Changing a minibinder against a GNAT family acetyltransferase

The target was a GNAT family acetyltransferase from Tepidimicrobium xylanilyticum: MGYVEKQFYCKNNFCWYIRSANVDDARELIKYYNFVAGETDYLNFGKDEFNISLEKEEEYIQDIFNDDTSIILVALMDNEIVGSLQLISYLRNRLSQNAELSISVKKQYWNKGIGSSLLEQAIDFARKADLKNIFLGVREDNFKAIRLYQKFGFHICGCRKHFFYINKEYYDEILMQLTLK

The starting design was a minibinder of 93 residues: DDDDDLSERERIEAAFQRLIRIVEERAQQGNEEYEELLPVLLELYQEFLNGEIDFDEFSLYIYEFAFVLYLYLNGDDDSYYLFFFLDFDFDDI

Backbone model:
């Protein structure tokens, strides 16, 4: 099962903790995703585009919990979700050694180490789950995110041209990969 | 410590300086993305100078940002200069 024990972090008198999500987080995660989608154009959906019902989100979280090679992580401060990461392994046996990673942090809490702590926990989980590769996509102009991923050992493995269409402009997606071991 | 090693380091540092110049020029034109990229590149160089990353790591990260800028610039004249000075090979990415 996709589980991470609660882990506490403090940096410069700023404290948060990370744990795996559970079904009871569904409502707050829906609120979280709609909030962060309104803060930036770097996500693959906008403010009004995360229209999942509570029941559907609960089912999704339960499905991920039942998958030993996948996990949803939440970063919390004062019982508020301030960041989230999903690490979702592929279903087919020939591909199941690979997982896709997506991560977000509320803009108010950027540059405090929350993104780094989420990545650290996800990579630790991936090693324990015996995954071989983690993949992510990042918008070509999100240079801070690209640098963060480099620091964790991700390297560019390709691109998808015109993958995003936002405000009548096209952006390429940079594909990055971390190979474990 | 032979001349080939010094020449390679000089080429990489020159390529970094050209990368910085291009980013600075675009930032001065009001492009917010380049204003955000400049401190990222300067911090990367400081990590190299402080020994936090070695020359091979620095070179690789410079190549990766050159590739990213090539895509972002859609292959215009500025990206062409980046690849010539870095001796960049797309097949190695």
């Amino acid at each position: 099962m996709g589980y991470v024990e609660k882990q506490f972090y403090c940096k410069n008198n700023f404290c948060w903790y990370i744990r795996s999500a559970n079904v009871d987080d569904a409502r707050e995660l829906i609120k979280y995703y709609n909030f962060v989608a309104g803060e930036t154009d770097y996500l693959n959906f906008g403010k009004d585009e995360f229209n999942i019902s509570l029941e559907k989100e609960e089912e999704y979280i339960q499905d991920i919990f039942n998958d030993d090679t996948s996990i949803i992580l939440v970063a919390l401060m004062d019982n508020e979700i301030v960041g989230s990461l999903q690490l979702i392994s592929y279903l087919r046996n020939r591909l199941s050694q690979n997982a896709e990673l997506s991560i977000s942090v509320k803009k108010q809490y950027w540059n405090k180490g929350i993104g780094s702590s989420l990545l650290e926990q996800a990579i630790d989980f991936a090693r324990k789950a015996d995954l071989k590769n983690i993949f992510l996509g990042v918008r070509e102009d999100n240079f801070k995110a690209i640098r963060l991923y480099q620091k964790f050992g991700f390297h560019i493995c390709g691109c998808r041209k015109h993958f995003f269409y936002i405000n009548k402009e096209y952006y390429d997606e940079i594909l990055m990969q971390l190979t474990l071991k | 410590d032979d001349d080939d090693d010094l020449s390679e380091r000089e080429r990489i540092e020159a390529a970094f300086q050209r990368l910085i110049r291009i980013v600075e020029e675009r930032a001065q034109q009001g492009n917010e993305e380049y204003e955000e990229l400049l401190p990222v590149l300067l911090e990367l160089y400081q990590e190299f100078l402080n020994g936090e990353i070695d020359f091979d790591e620095f070179s690789l990260y410079i190549y990766e940002f050159a590739f990213v800028l090539y895509l972002y610039l859609n292959g215009d004249d500025d990206s062409y200069y980046l690849f010539f000075f870095l001796d960049f090979d797309f097949d190695d990415i």

All structures and binding effects described here were predicted by computation, and none was measured.

The site centred on a target helix bearing hydrophobic F143 and I146, polar Q150, and positively charged K144, R147 and K151. Beside it lay an acidic loop with E140 and D141, and strands carrying H155, I156, C159 and I174. Throughout, Y42 and residues numbered above 100 belong to the target, and all others to the binder.

Binder helix 2 laid L37 against F143 and V40 against K144 and R147, while E47 formed salt bridges with R147 and K151. Helix 3 covered the hydrophobic patch with F65 and V68, and its E64 hydrogen-bonded to Q150, H155 and the backbone of I156. Each trial changed the running best, which at first was the starting design.

Trial 1 made the change E47D, whose predicted effect was to leave binding about as it was. The shorter aspartate kept the salt bridge to the target's R147 but no longer reached K151, which suggested that this second bridge was worth little. The starting design stayed in place.

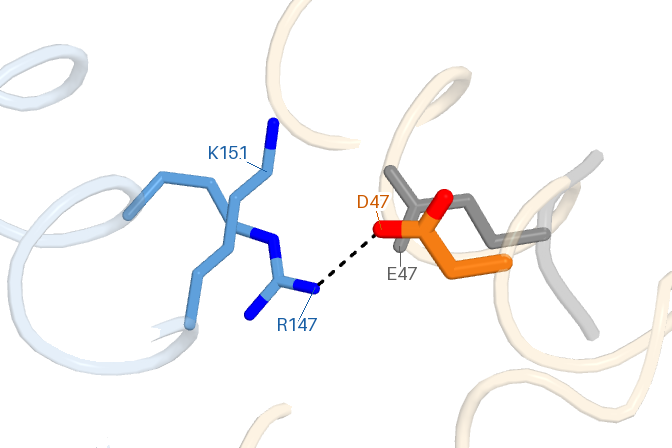
E47D beside target R147 and K151, with the old side chain gray, the new one orange and the target's residues blue. Only one of the repeated predictions is pictured each time, with dashes for its possible hydrogen bonds; the text goes by what most predictions agree on, which may be fewer bonds.

Trial 2, the variant with E33D, Y61F, F65M and V68I, was predicted to bind worse and was dropped. It shortened the acid near the target's D141, removed the hydroxyl at 61 and reshaped both side chains over F143 and I146. The binder could not be placed reliably, so no new contacts were available to explain the loss.

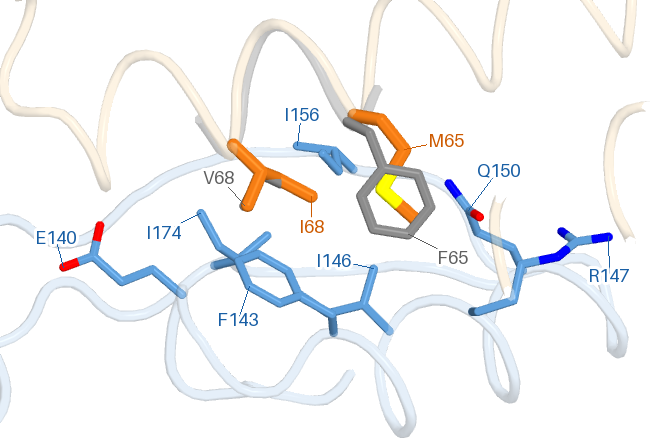
V68I and F65M with target residues including F143, I146 and I174.

In trial 3, E33K and Y61D made the predicted interaction stronger than in the running best. E33 had sat close to the like charge of the target's D141, whereas lysine formed a salt bridge with it and a hydrogen bond to Y42, though it also approached the positive R139. Y61 had rested against R147, Q150 and H155; aspartate instead bridged to R147 and made a backbone hydrogen bond with Q150. The binder's L44 also settled against R147. Better charge matching probably helped, although the two contributions could not be separated. Both changes were carried forward.

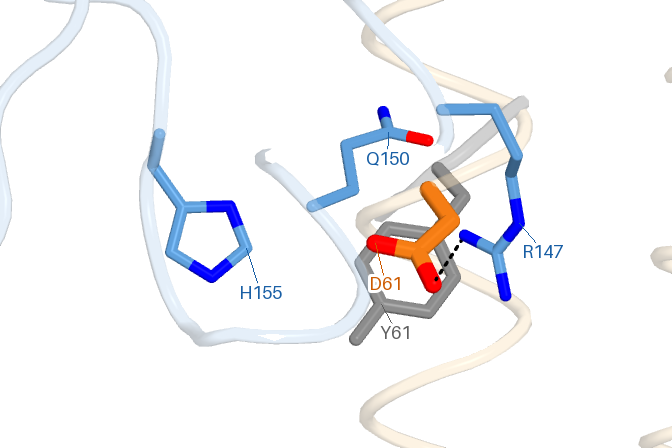
Y61D with target R147, Q150 and H155.

Trial 4 combined E36M, L60N, E64M and F65I, and their effect was to weaken predicted binding greatly. E36 had only grazed the target's Y42, and L60 had leaned on H155. No dependable complex emerged, but methionine could not have reproduced the hydrogen bonds of E64, one plausible cause among the four changes.

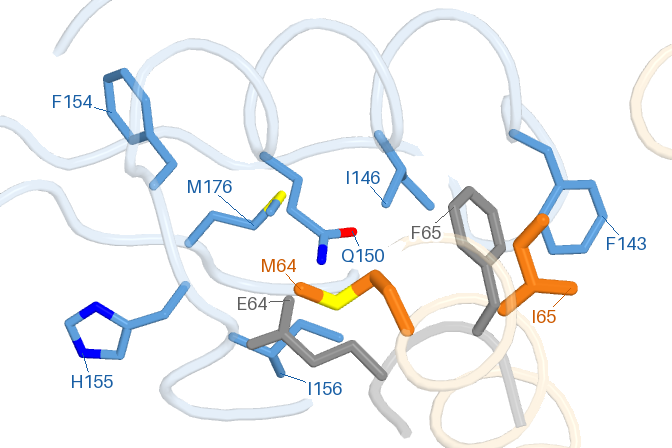
E64M and F65I with target residues including F143, Q150, H155 and I156.

Trial 5, the E47K and Y72W variant, bound worse in the model and was set aside. Lysine at 47 lost the bridges to R147 and K151 and brought positive charge toward a positive patch, although the binder's E43 picked up a bridge to R147. At 72, tryptophan lay against F143 instead of D141 and had a backbone hydrogen bond to E140. Either the charge reversal or the larger ring could have been responsible.

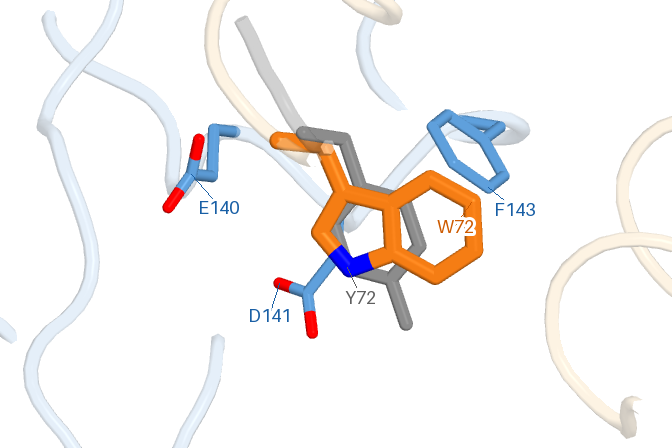
Y72W with target E140, D141 and F143.

In trial 6, L60Q, F65L, V68A and Y81E strengthened the computed interaction relative to the running best. F65 had touched F143, I146, R147 and Q150, while leucine touched only I146. Alanine at 68 kept F143 and gave up I146, and the binder's L71 gained contact with E140 and I174. Smaller side chains may have let helix 3 seat itself better. Glutamine at 60 still lay on H155, and position 81 had no lasting contact before or after. All four changes were kept.

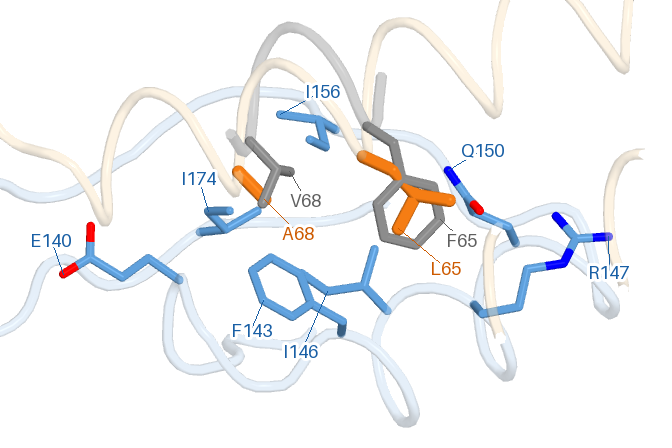
F65L and V68A with target residues including E140, F143, I146 and I174.

Trial 7 tested E64D alone, and what it did was weaken predicted binding. Aspartate still lay against the target's I156 and bonded to its backbone, but lost the hydrogen bonds to Q150 and H155. Since the charge was unchanged, the extra reach of glutamate appeared to be what mattered.

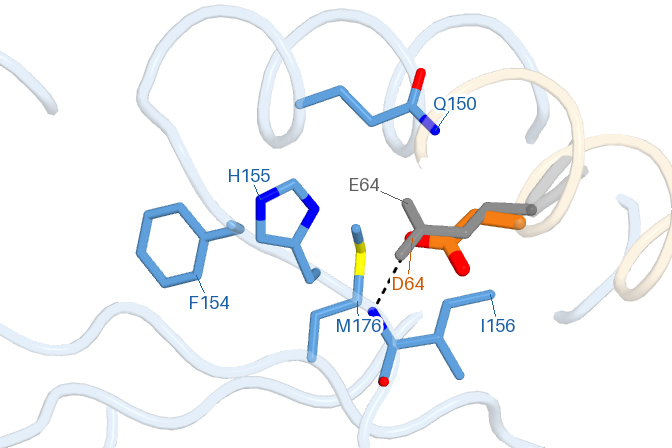
E64D with target residues including Q150, H155 and I156.

Trial 8, carrying L37I, L44I, D61V and L65F, was predicted to bind far worse and was discarded. The isoleucines kept the contacts with F143 and R147. Valine at 61 lost the salt bridge to R147 and the backbone hydrogen bond with Q150, and the binder's V40 came away from K144. Phenylalanine at 65 regained its broad footprint, so touching more of the target there was evidently not enough to rescue the design.

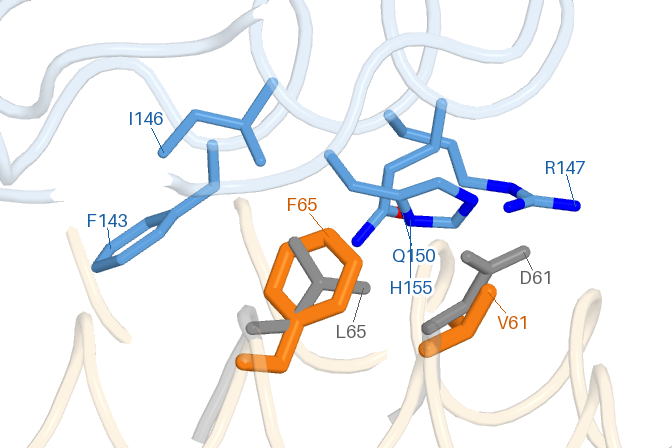
L65F and D61V with target F143, I146, R147, Q150 and H155.

In trial 9, E64D and A68S made the modelled interaction far weaker than in the running best. D64 lost the same bonds as before, while serine traded alanine's contact with F143 for a hydrogen bond to the backbone of E140. The loss exceeded that from E64D alone, suggesting that a polar group at 68 carried its own cost despite the new bond.

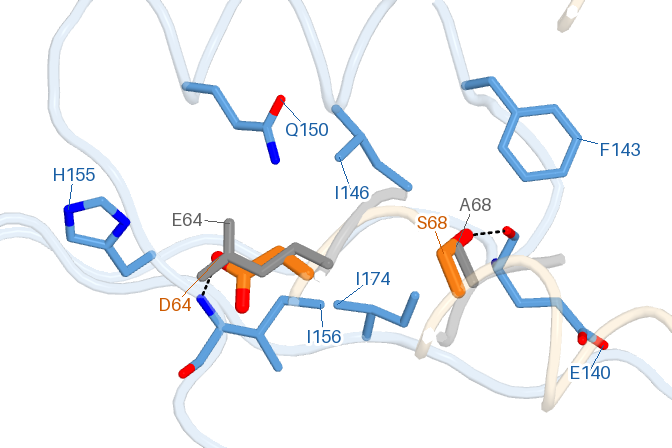
E64D and A68S with target residues including E140, F143, Q150 and H155.

Trial 10 brought together L37I, D61Y, L65V and A68L, whose effect was to weaken predicted binding sharply. They removed the acid facing R147 and redistributed bulk over F143 and I146. Lost charge pairing or crowding at 68 might have contributed, but the binder's position was too uncertain to tell.

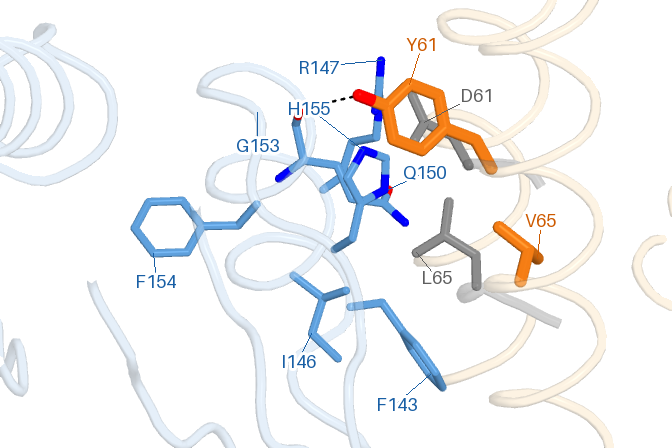
D61Y and L65V with target residues including F143, I146, R147 and Q150.

Trial 11, the E64A and L65N variant, was computed to bind far worse and was dropped. No trustworthy arrangement was found. On chemical grounds, alanine could not replace the hydrogen bonds of E64, and polar asparagine seemed a poor substitute for leucine against the target's I146.

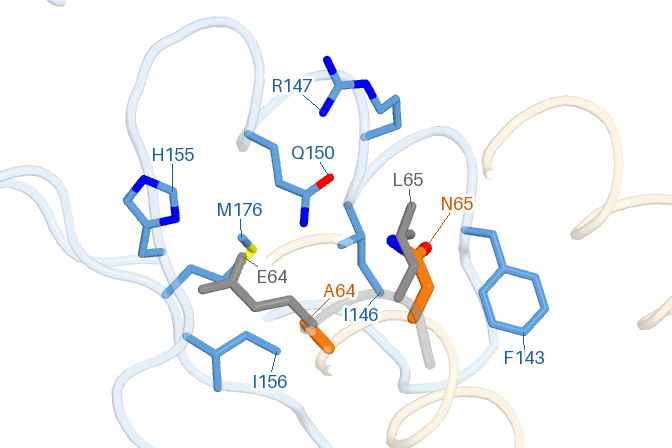
E64A and L65N, laid onto the earlier design's pose, with target residues including I146, Q150, H155 and I156.

In trial 12, K33L, E47P, E57K and E64N left the predicted interaction far weaker than in the running best. The changes removed the charged partners of D141 and K151, reversed a charge at the fringe of Q150 and shortened the side chain at 64. Proline may also have distorted helix 2. Without a reliable complex, the blame could not be divided.

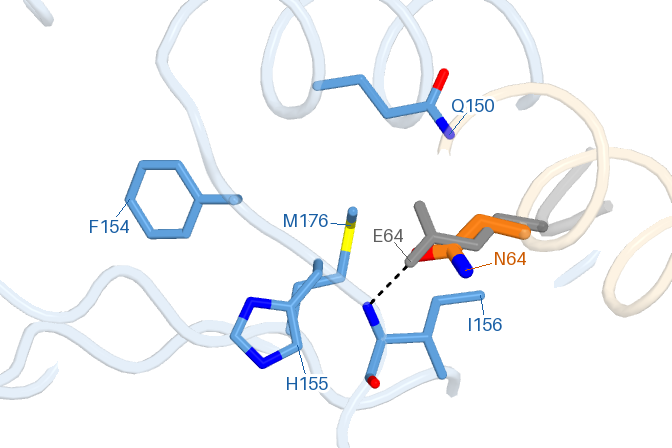
E64N with target residues including Q150, H155 and I156.

Trial 13 tested E47M, which left predicted binding essentially as it was. Methionine only brushed R147 and K151, so both salt bridges vanished at no clear cost, perhaps because D61 already paired with R147. A salt bridge seen in a structure need not contribute much. The running best kept E47.

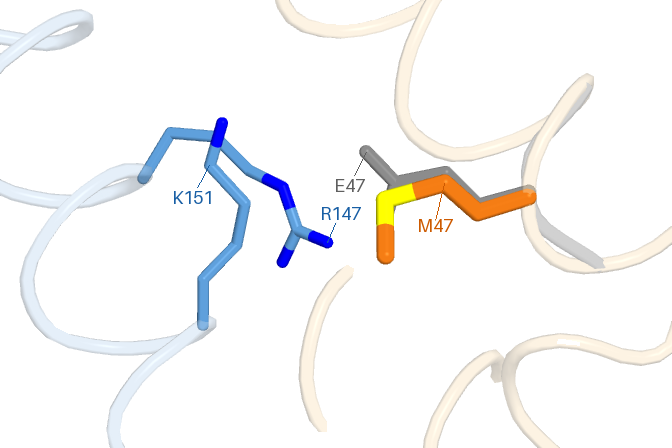
E47M with target R147 and K151.

Trial 14, the variant with E47L, D61S, L65D and Y72R, bound far worse in the prediction and was rejected. It removed both acids paired with R147, replaced the ring lying on D141 and put a charge where leucine had met I146. Burying that charge would probably be costly, though the model gave no settled placement to confirm it.

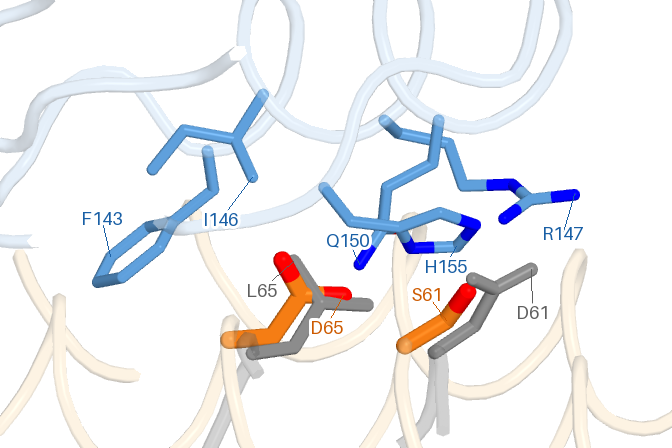
D61S and L65D, laid onto the earlier design's pose, with target residues including I146, R147 and Q150.

In trial 15, P39E made the predicted interaction stronger than in the running best. Proline had made no consistent contact, whereas glutamate formed a salt bridge with the target's K144. The binder's E36 also gained hydrogen bonds to the backbone of F143 and K144. Besides supplying a complementary charge, replacing proline may have made helix 2 more regular. The change was carried forward.

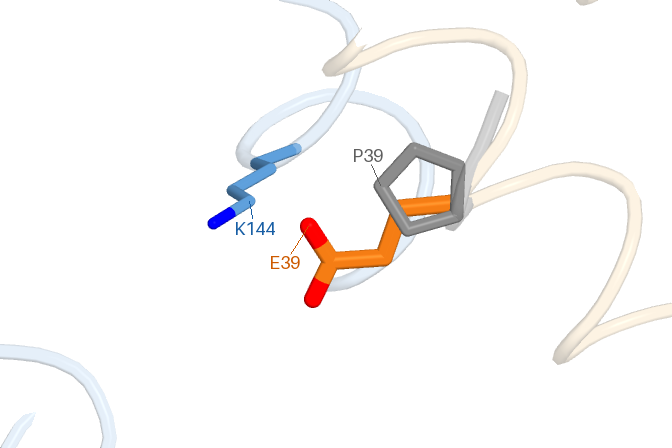
P39E with target K144.

Trial 16 combined L19F, E43D, E47D and D91A, and their effect was to strengthen predicted binding. E43 had lacked a stable partner, but aspartate there bridged to both R147 and K151, while D47 kept only R147. Positions 19 and 91 had no lasting target contact in either form. Since E47D had been neutral in the starting design, E43D was the likeliest contributor, though it was never tested alone. All four were kept.

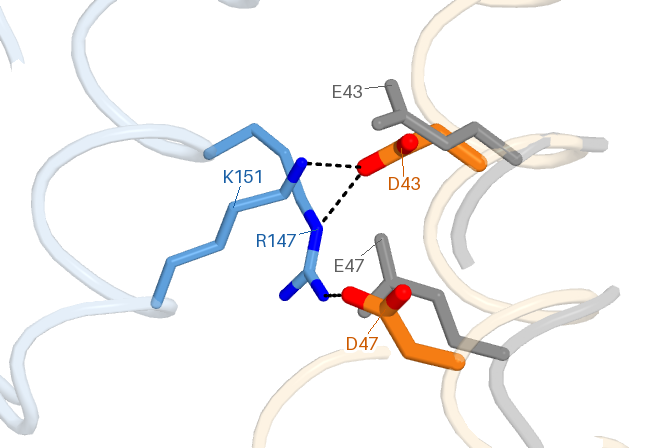
E47D and E43D with target R147 and K151.

The design from trial 16 was the best overall, with a confidently modelled interface and far better predicted binding than the start. It carried L19F, E33K, P39E, E43D, E47D, L60Q, Y61D, F65L, V68A, Y81E and D91A.

Its sequence was: DDDDDLSERERIEAAFQRFIRIVEERAQQGNEKYEELLEVLLDLYQDFLNGEIDFDEFSQDIYELAFALYLYLNGDDDSYELFFFLDFDFADI

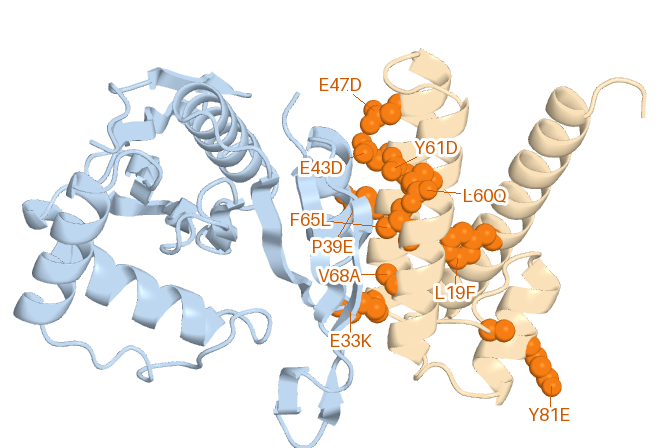
The whole final complex, with the target pale blue, the binder pale orange and side chains that differ from the start as orange spheres.

Against this target, the predictions favored a compact hydrophobic centre bordered by matched charges. The clearest preference was for glutamate at binder position 64, long enough to reach Q150, H155 and the backbone of I156 together. Over F143 and I146, the favored set was leucine at 37 and 65, valine at 40 and alanine at 68, with L71 extending to C159 and I174. Acids at 39, 43 and 61 suited the target's K144, R147 and K151, and lysine at 33 suited D141, although of these gains only the one at 39 was isolated. Position 47 was more forgiving, accepting aspartate or methionine. The predictions argued against shortening or neutralizing E64 and against serine at 68. Less certainly, because the changes came in groups, they also disfavored losing the acid at 61, putting polar or charged side chains at 65, and adding bulk at 65 or 68.